# Nanobody design against a chorismate mutase domain-containing protein from Planctomycetota

The target was a chorismate mutase domain-containing protein from Planctomycetota; the sequence below may be one domain of it. The binder was a nanobody, a single antibody domain that binds mainly through three loops, CDR1 to CDR3. No binding was measured: the structures came from a model, and each effect on binding was predicted by scoring the modelled interface.

Target sequence: MLCGYNQAPWSCFCPTQPNSKMPRTADQILEESFLDVRAKLLAVAATLDRIDRAAEQTGGLSEAQVNRRAQVDAAIEICVGDGPDRAEKLQRLFSRTYQPEWRTTMHL

Starting nanobody: QVKLQESGGGLVQPGESLTLSCAVSVRVSSLIALGWYRQAPGKQREMVASIFKGGTIIYLDSVKGRFTVSRDNTKNTVKLQMNSLKPEDTAIYYCNAIRLSDVRLYNYWGQGTQVTVSS

Here is the predicted structure of the unmutated complex.
Amino acid sequence: MLCGYNQAPWSCFCPTQPNSKMPRTADQILEESFLDVRAKLLAVAATLDRIDRAAEQTGGLSEAQVNRRAQVDAAIEICVGDGPDRAEKLQRLFSRTYQPEWRTTMHL
Amino acid sequence: QVKLQESGGGLVQPGESLTLSCAVSVRVSSLIALGWYRQAPGKQREMVASIFKGGTIIYLDSVKGRFTVSRDNTKNTVKLQMNSLKPEDTAIYYCNAIRLSDVRLYNYWGQGTQVTVSS
């Protein structure tokens, strides 16, 4: 049995599904995307662990890399915060350039 | 806006110890990173020790085992304990803080305190 032309939806035995162009529910998005989000979070965590192990062995970060490490921590803090503009906030966070010689580089 | 004020620098002989202290005008627990940098004459400023908000501490390799960085949430300070000082540790030491405000990271620097280890 097909839901066909000129049939009212309530009169047809079809699987009840939303129109394919309707917005997905939060439940649906989470069901579909959870494993992808988990994989990305694990990759981030693994990279941070590698950085920490390397710093324990060889020590030190350049000033520029301290600021990149801080950007990662800041991004994580933004992601825990309120939405729905997290992605926009991250784009703005990552578009800024660190100024390492703040005190000595220019007259402000 | 974060204000930082260092203290505790001075002239010492090799092998002696100093404690640097940095008073911070905001809660230290709210900052993304806190730490100490140093700059010797004619050299680039270099990270000596950094504490990240989650508790990770990173040291410059040449100071590991001799220097200890810590923060005190009650006194709102960050400290650098410097043991077994060497002439190559001679520099101006700067306190640094990194604060997330809205979606921007801001670096704040103190005025510096001189540490001189006589040769």

The site was mostly helical, with a short loop at Gly59, Gly60 and Leu61. It mixed small and greasy residues (Ala55, Val66, Ala70, Ala74) with charged ones (Asp52, Glu63, Arg69, Glu77, Arg92). In the starting model, the nanobody's CDR2 lay over the loop and its neighbouring helices, while CDR3 reached along Ala70, Ala74 and Arg92. Framework Arg45 formed a salt bridge with the target's Glu63.

Residues were numbered sequentially along each chain. Each design was compared with the best so far, called the reference.

## 1. Serine 101 to glutamate, arginine 104 to glutamine

Both replacements were in CDR3. Ser101 had no steady contact with the target. Arg104 lay against the target's Arg96, placing two positive charges close together.

Computed binding went up, and this design became the reference. Gln104 still packed against Arg96, now without a charge of its own, and Glu101 touched nothing steadily. Relief of the repulsion at 104 probably helped, though the two replacements were not separated.

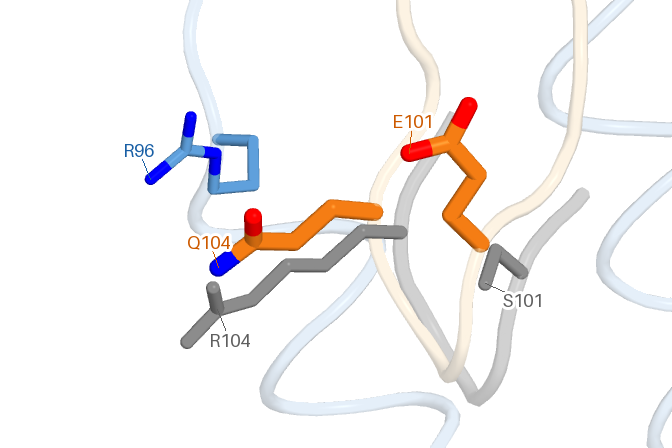
Arginine 104 to glutamine and serine 101 to glutamate, with the old side chains in gray, the new ones in orange and the target's Arg96 in blue. Here and below, any dashes link polar atoms that lie close in one sampled model; the text goes by what most predictions agree on, which may be fewer bonds.

## 2. Isoleucine 98 to proline, leucine 105 to glutamate

These CDR3 residues were both greasy. Ile98 packed against the target's Ala70, and Leu105 covered Ala70, Gln71 and Ala74.

Predicted binding was much weaker, so the reference stayed. The model gave no pose reliable enough to read new contacts from. A likely factor is that Glu105 would put a charge where a greasy side chain had met two alanines.

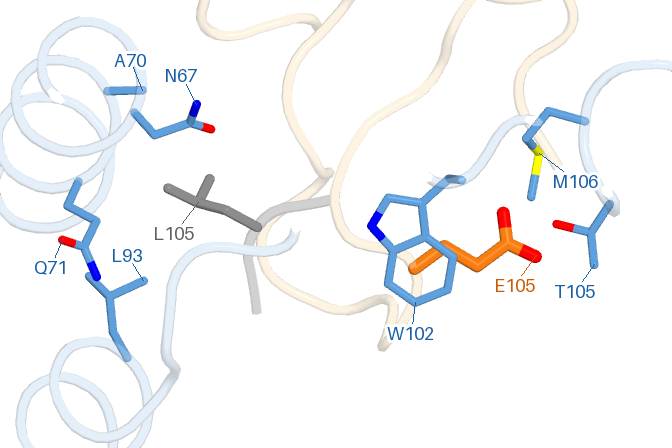
Leucine 105 to glutamate, laid onto the earlier design's pose, near the target's Ala70, Gln71 and Leu93.

## 3. Isoleucine 32 to valine, isoleucine 58 to alanine

Ile32, in CDR1, packed against the target's Ala70 and Ala74. Ile58, in CDR2, sat over Ala55, Gly60 and Leu61.

The modelled interaction got far weaker, and the reference was kept. Val32 held both of its alanines, but Ala58 reached only Leu61. The whole pose shifted, and Arg45 lost its salt bridge with the target's Glu63. The smaller side chain at 58 may have left the loop poorly covered.

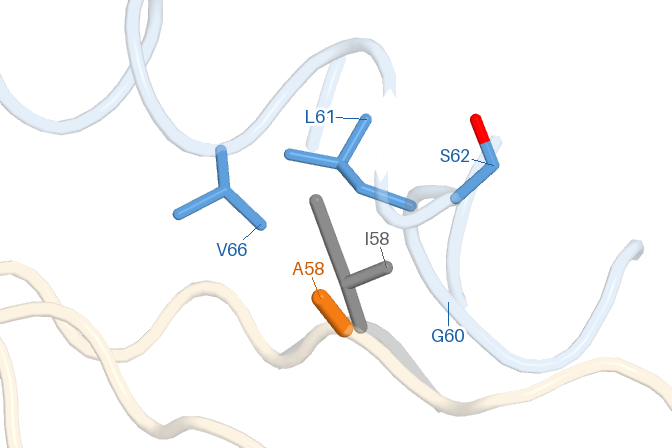
Isoleucine 58 to alanine, with the old binder laid onto the new pose, near the target's Gly60, Leu61 and Val66.

## 4. Isoleucine 32 to aspartate, glutamine 104 to aspartate

Ile32 again started on Ala70 and Ala74 of the target, and Gln104 on Arg96. Both replacements brought in a negative charge.

A large drop in computed binding followed, and the reference did not change. With no dependable pose, the new contacts are unknown. Burying a charge at 32 against alanines is a plausible cost, whereas an acid near Arg96 would not obviously be one.

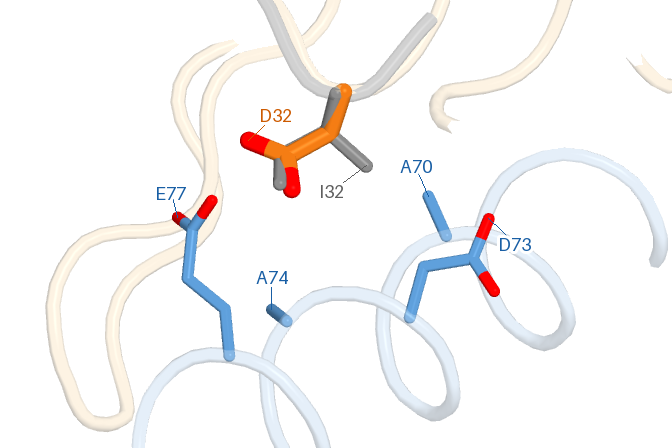
Isoleucine 32 to aspartate, laid onto the earlier design's pose, near the target's Ala70, Asp73, Ala74 and Glu77.

## 5. Isoleucine 98 to threonine, leucine 105 to phenylalanine

The same two CDR3 positions as in design 2 were replaced, this time without adding a charge. Ile98 packed on the target's Ala70; Leu105 packed on Ala70, Gln71 and Ala74.

Predicted binding was again greatly reduced, and the reference stood. The interface could not be modelled with confidence. Phe105 was still greasy but larger, so this part of the site may have little room to spare; the more polar Thr98 could equally have contributed.

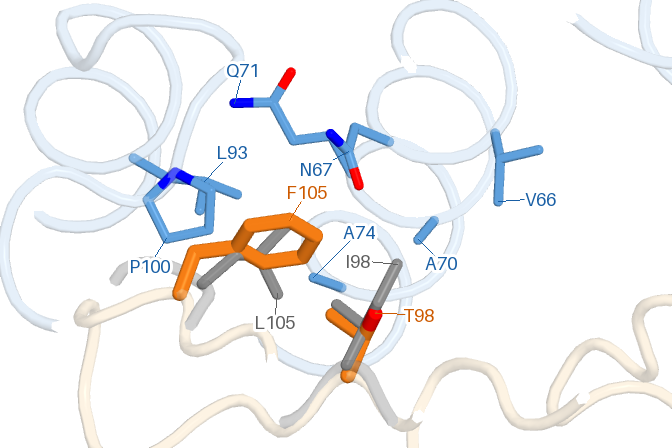
Leucine 105 to phenylalanine and isoleucine 98 to threonine, near the target's Val66, Ala70, Ala74 and Leu93.

## 6. Isoleucine 58 to tyrosine

This single replacement was in the middle of CDR2, where Ile58 packed against the target's Ala55, Gly60 and Leu61.

Predicted binding was improved, and the tyrosine was carried forward in a new reference. Tyr58 packed on Ile51, Ala55 and Leu61 and formed hydrogen bonds with Asp52 and Arg69. An aromatic ring with a polar hydroxyl probably suited a spot where greasy and charged residues meet.

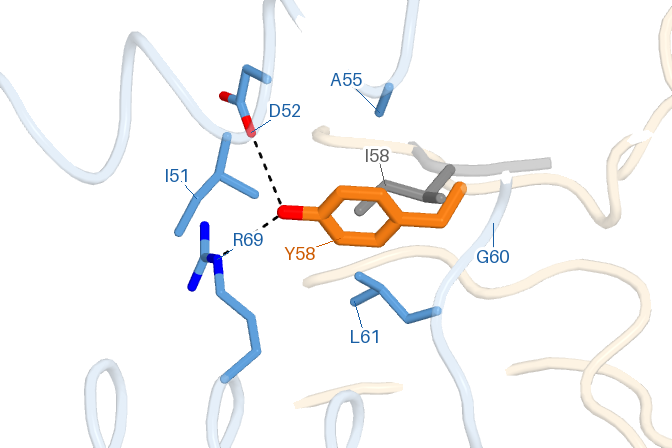
Isoleucine 58 to tyrosine, near the target's Ile51, Asp52, Ala55, Leu61 and Arg69.

## 7. Tyrosine 58 to aspartate, tyrosine 59 to tryptophan

Tyr58 had the contacts just described. Its neighbour Tyr59 met the target only through a backbone-to-backbone hydrogen bond with Gly60.

The modelled interaction got weaker, leaving the reference in place. Asp58 packed on Gly60 and bonded to the backbone of Leu61, but lost its contacts with Ile51, Ala55, Asp52 and Arg69. Trp59 kept the backbone bond. A negative charge near the target's Asp52 was probably unwelcome, though the part played by Trp59 is unknown.

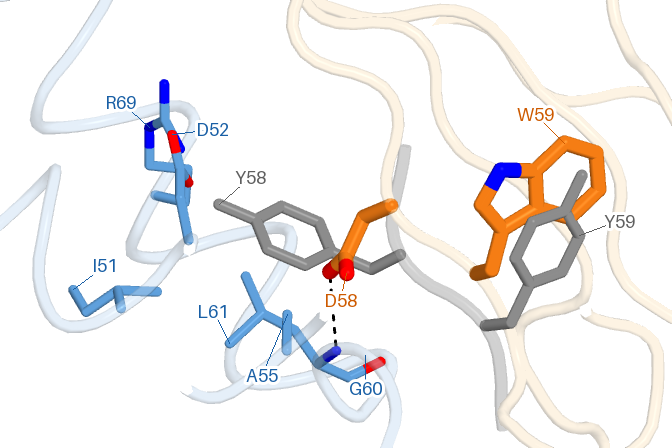
Tyrosine 58 to aspartate and tyrosine 59 to tryptophan, near the target's Asp52, Gly60, Leu61 and Arg69.

## 8. Threonine 56 to lysine, tyrosine 58 to isoleucine

Thr56, in CDR2, formed a hydrogen bond with the target's Asp52. At 58, the replacement restored the starting residue.

Computed binding went down sharply, and the reference was retained. Lys56 gained a salt bridge with the target's Glu56 and packed on Asp52. Ile58 returned to Ala55, Gly60 and Leu61, without the tyrosine's hydrogen bonds. The new salt bridge evidently did not compensate in the prediction.

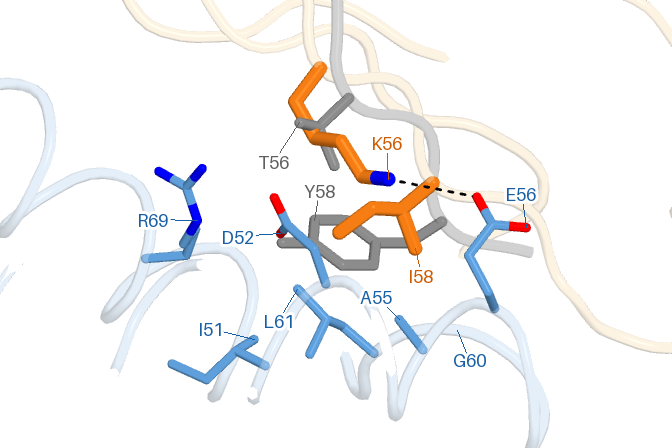
Tyrosine 58 to isoleucine and threonine 56 to lysine, near the target's Asp52, Glu56, Leu61 and Arg69.

## 9. Phenylalanine 52 to tryptophan, valine 103 to glutamine

Phe52, in CDR2, packed on the target's Val66, Arg69 and Ala70. Val103, in CDR3, lay against Lys89 and Arg92.

Predicted binding was weaker, so neither replacement was kept. Trp52 held all its old contacts and added Asp73. Gln103 touched Ile78 and Lys89 but not Arg92, and neighbouring Asp102 lost its salt bridge with Arg92. That lost charge pair may explain part of the drop.

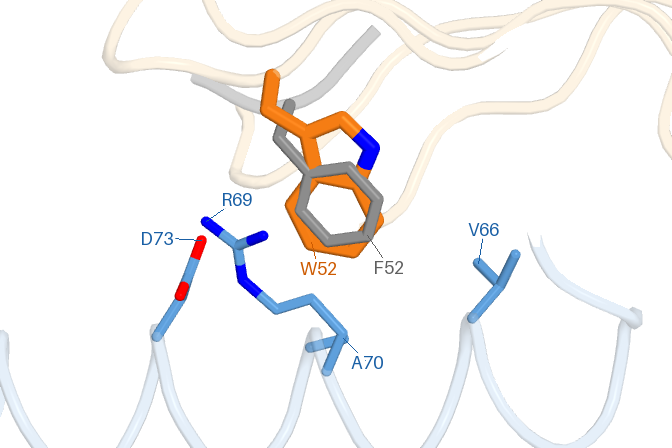
Phenylalanine 52 to tryptophan, near the target's Val66, Arg69, Ala70 and Asp73.

## 10. Tyrosine 59 to phenylalanine

This replacement, tested alone, removed only a hydroxyl. Tyr59's one steady contact was its backbone bond with the target's Gly60.

Predicted binding was essentially unchanged, and the reference stayed as it was. Phe59 kept the backbone bond. The hydroxyl had made no steady contact, so its loss probably cost little.

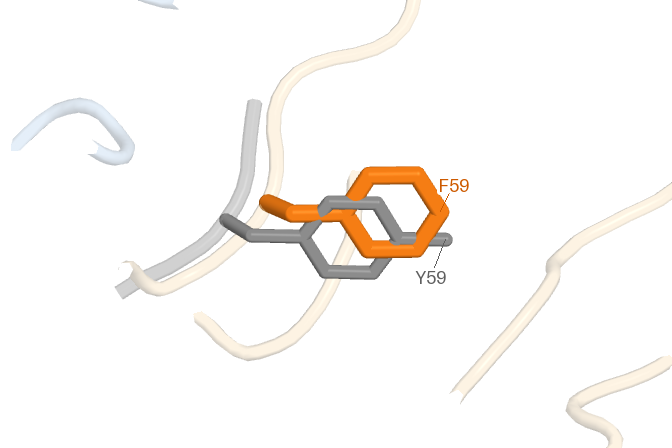
Tyrosine 59 to phenylalanine, with no target residue close enough to be drawn.

## 11. Tyrosine 58 to tryptophan, isoleucine 98 to valine

Tyr58 packed on the target's Ile51, Ala55 and Leu61 and bonded with Asp52 and Arg69. Ile98 packed on Ala70.

Computed binding fell a long way, and the reference held. No trustworthy pose emerged. Tryptophan is bulkier than tyrosine and lacks its hydroxyl, which may have mattered at 58, but the pair was not separated.

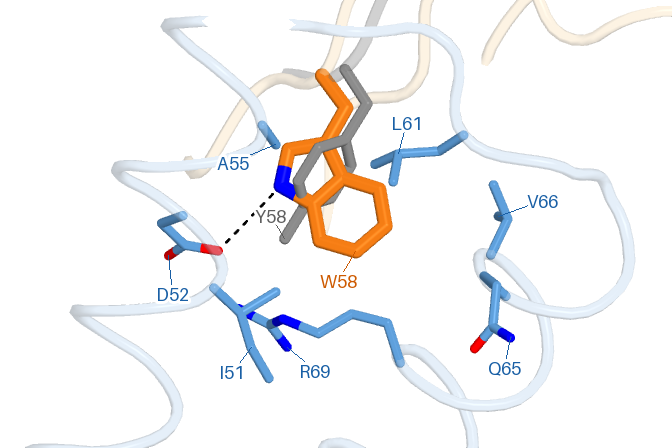
Tyrosine 58 to tryptophan, near the target's Ile51, Asp52, Leu61, Val66 and Arg69.

## 12. Threonine 56 to isoleucine, tyrosine 59 to glycine

Thr56 bonded with the target's Asp52, and Tyr59 with the backbone of Gly60.

The modelled interaction got weaker, and the reference was unchanged. Ile56 still packed on Asp52 but could not hydrogen-bond through its greasy side chain, a likely cost beside an acid. Gly59 kept the backbone bond.

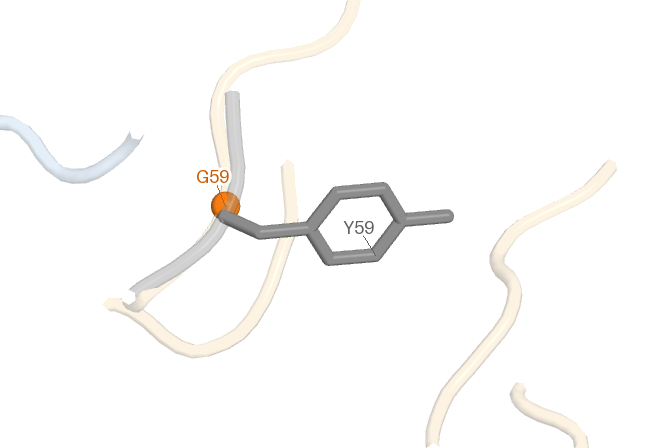
Tyrosine 59 to glycine, with no target residue close enough to be drawn.

## 13. Tyrosine 59 to valine, tyrosine 108 to threonine

Tyr59 had only its backbone bond with the target's Gly60, and Tyr108, in CDR3, had no steady contact.

Predicted binding was reduced, so the reference remained. Val59 kept the bond, Thr108 touched nothing steadily, and Lys53 and Tyr58 even gained packing on the target's Glu77 and Arg69. The contacts do not explain the loss.

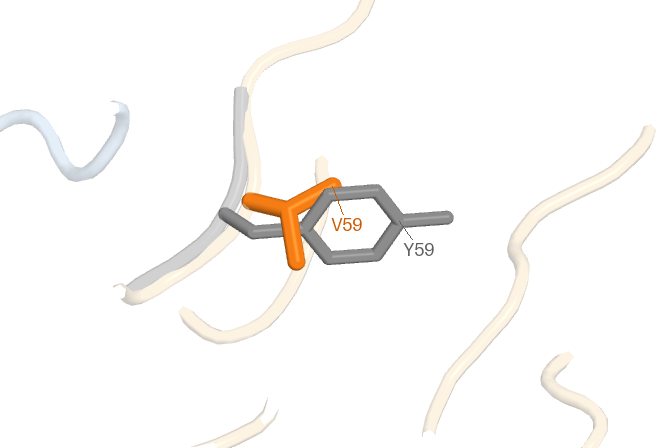
Tyrosine 59 to valine, with no target residue close enough to be drawn.

## 14. Glycine 54 to phenylalanine, valine 103 to alanine

Gly54, in CDR2, had no steady contact. Val103 packed on the target's Lys89 and Arg92.

Predicted binding was stronger, and both replacements entered a new reference. Phe54 packed on Asp73. Ala103 kept its contacts and added a backbone-to-backbone hydrogen bond with Leu93. Either change might have helped; the design does not show which.

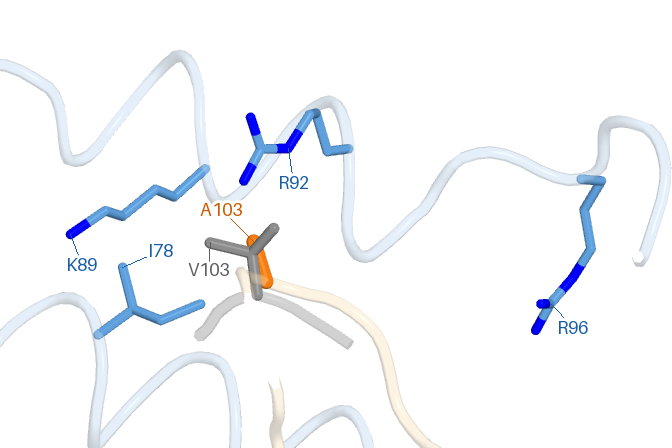
Valine 103 to alanine, near the target's Ile78, Lys89, Arg92 and Arg96.

## 15. Tyrosine 58 to alanine, alanine 103 to valine

Tyr58 now also packed on the target's Arg69, in addition to its earlier contacts. Ala103 had its packing and the backbone bond with Leu93.

Computed binding went down, and the reference was kept. Ala58 reached only Leu61, Val103 lost the backbone bond, and the pose shifted, breaking the salt bridge between Arg45 and the target's Glu63. Losing the large side chain at 58 probably contributed.

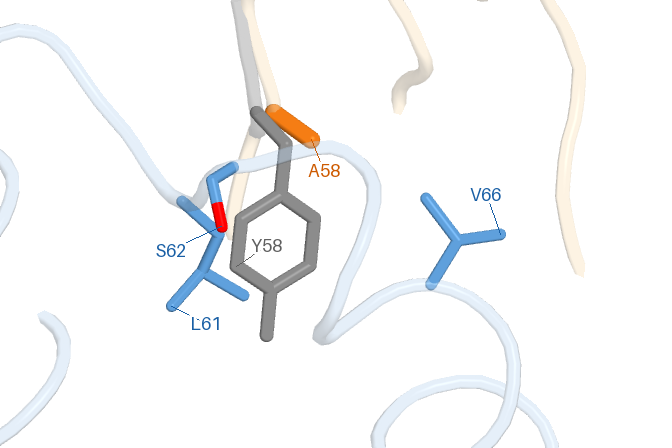
Tyrosine 58 to alanine, with the old binder laid onto the new pose, near the target's Leu61, Ser62 and Val66.

## 16. Alanine 33 to valine, arginine 99 to glutamine

Neither Ala33, in CDR1, nor Arg99, in CDR3, had a steady contact with the target.

Predicted binding was about the same, and the reference was not replaced. Val33 gained packing on Ala70, Gln99 gained nothing, and Ile32 lost its contact with Asp73. The small gain and loss may have balanced out.

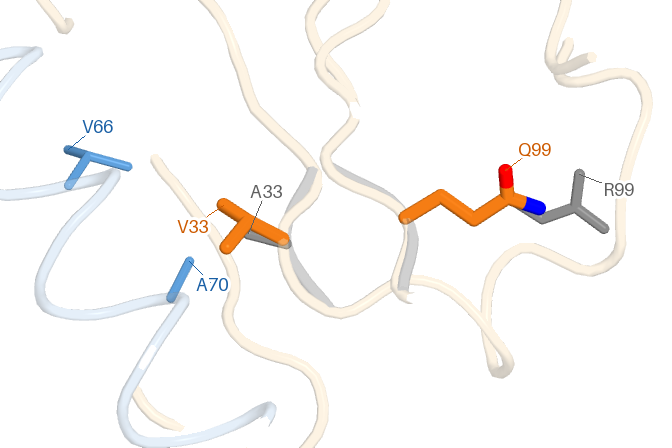
Alanine 33 to valine and arginine 99 to glutamine, near the target's Val66 and Ala70.

## The best design

The reference set by design 14 was the overall best, with computed binding far above the start. It carried Phe54, Tyr58, Glu101, Ala103 and Gln104.

Best nanobody: QVKLQESGGGLVQPGESLTLSCAVSVRVSSLIALGWYRQAPGKQREMVASIFKFGTIYYLDSVKGRFTVSRDNTKNTVKLQMNSLKPEDTAIYYCNAIRLEDAQLYNYWGQGTQVTVSS

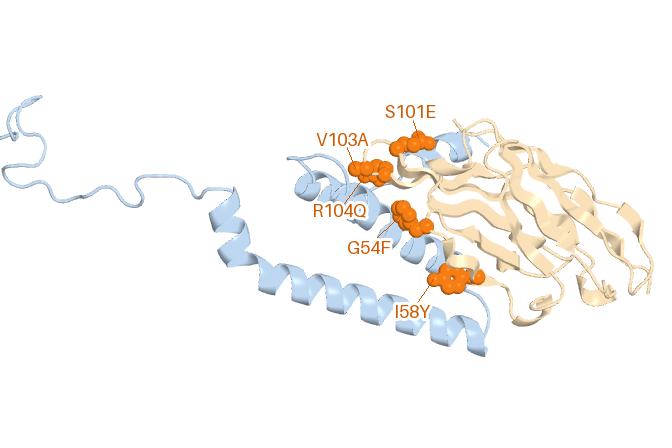
The whole modelled complex, with the target in pale blue, the binder in pale orange and the side chains that differ from the start as orange spheres.

## What this target wants from a binder

The predictions put most weight on position 58. They favor tyrosine, which can cover Ile51, Ala55 and Leu61 while bonding with Asp52 and Arg69. Tyrosine beat isoleucine when tested alone; alanine, aspartate and tryptophan all lost, though always alongside another replacement.

Around the target's Ala70 and Ala74, the predictions favor keeping Ile32, Ile98 and Leu105. Every design that altered one of them lost ground, but always as part of a pair. Acids at 32 and 105 look especially risky.

At 56, threonine's bond with Asp52 seems worth keeping. At 59, phenylalanine matched tyrosine; glycine, valine and tryptophan appeared only in weaker pairs. Near the target's Arg96, uncharged glutamine at 104 seems preferable to arginine. Phenylalanine at 54 and alanine at 103 are supported only together.

Charge pairs from Arg45 to Glu63, Lys53 to Glu77 and Asp102 to Arg92 ran through the best model. Those three binder residues were never replaced, so keeping them is a sensible default rather than a tested rule.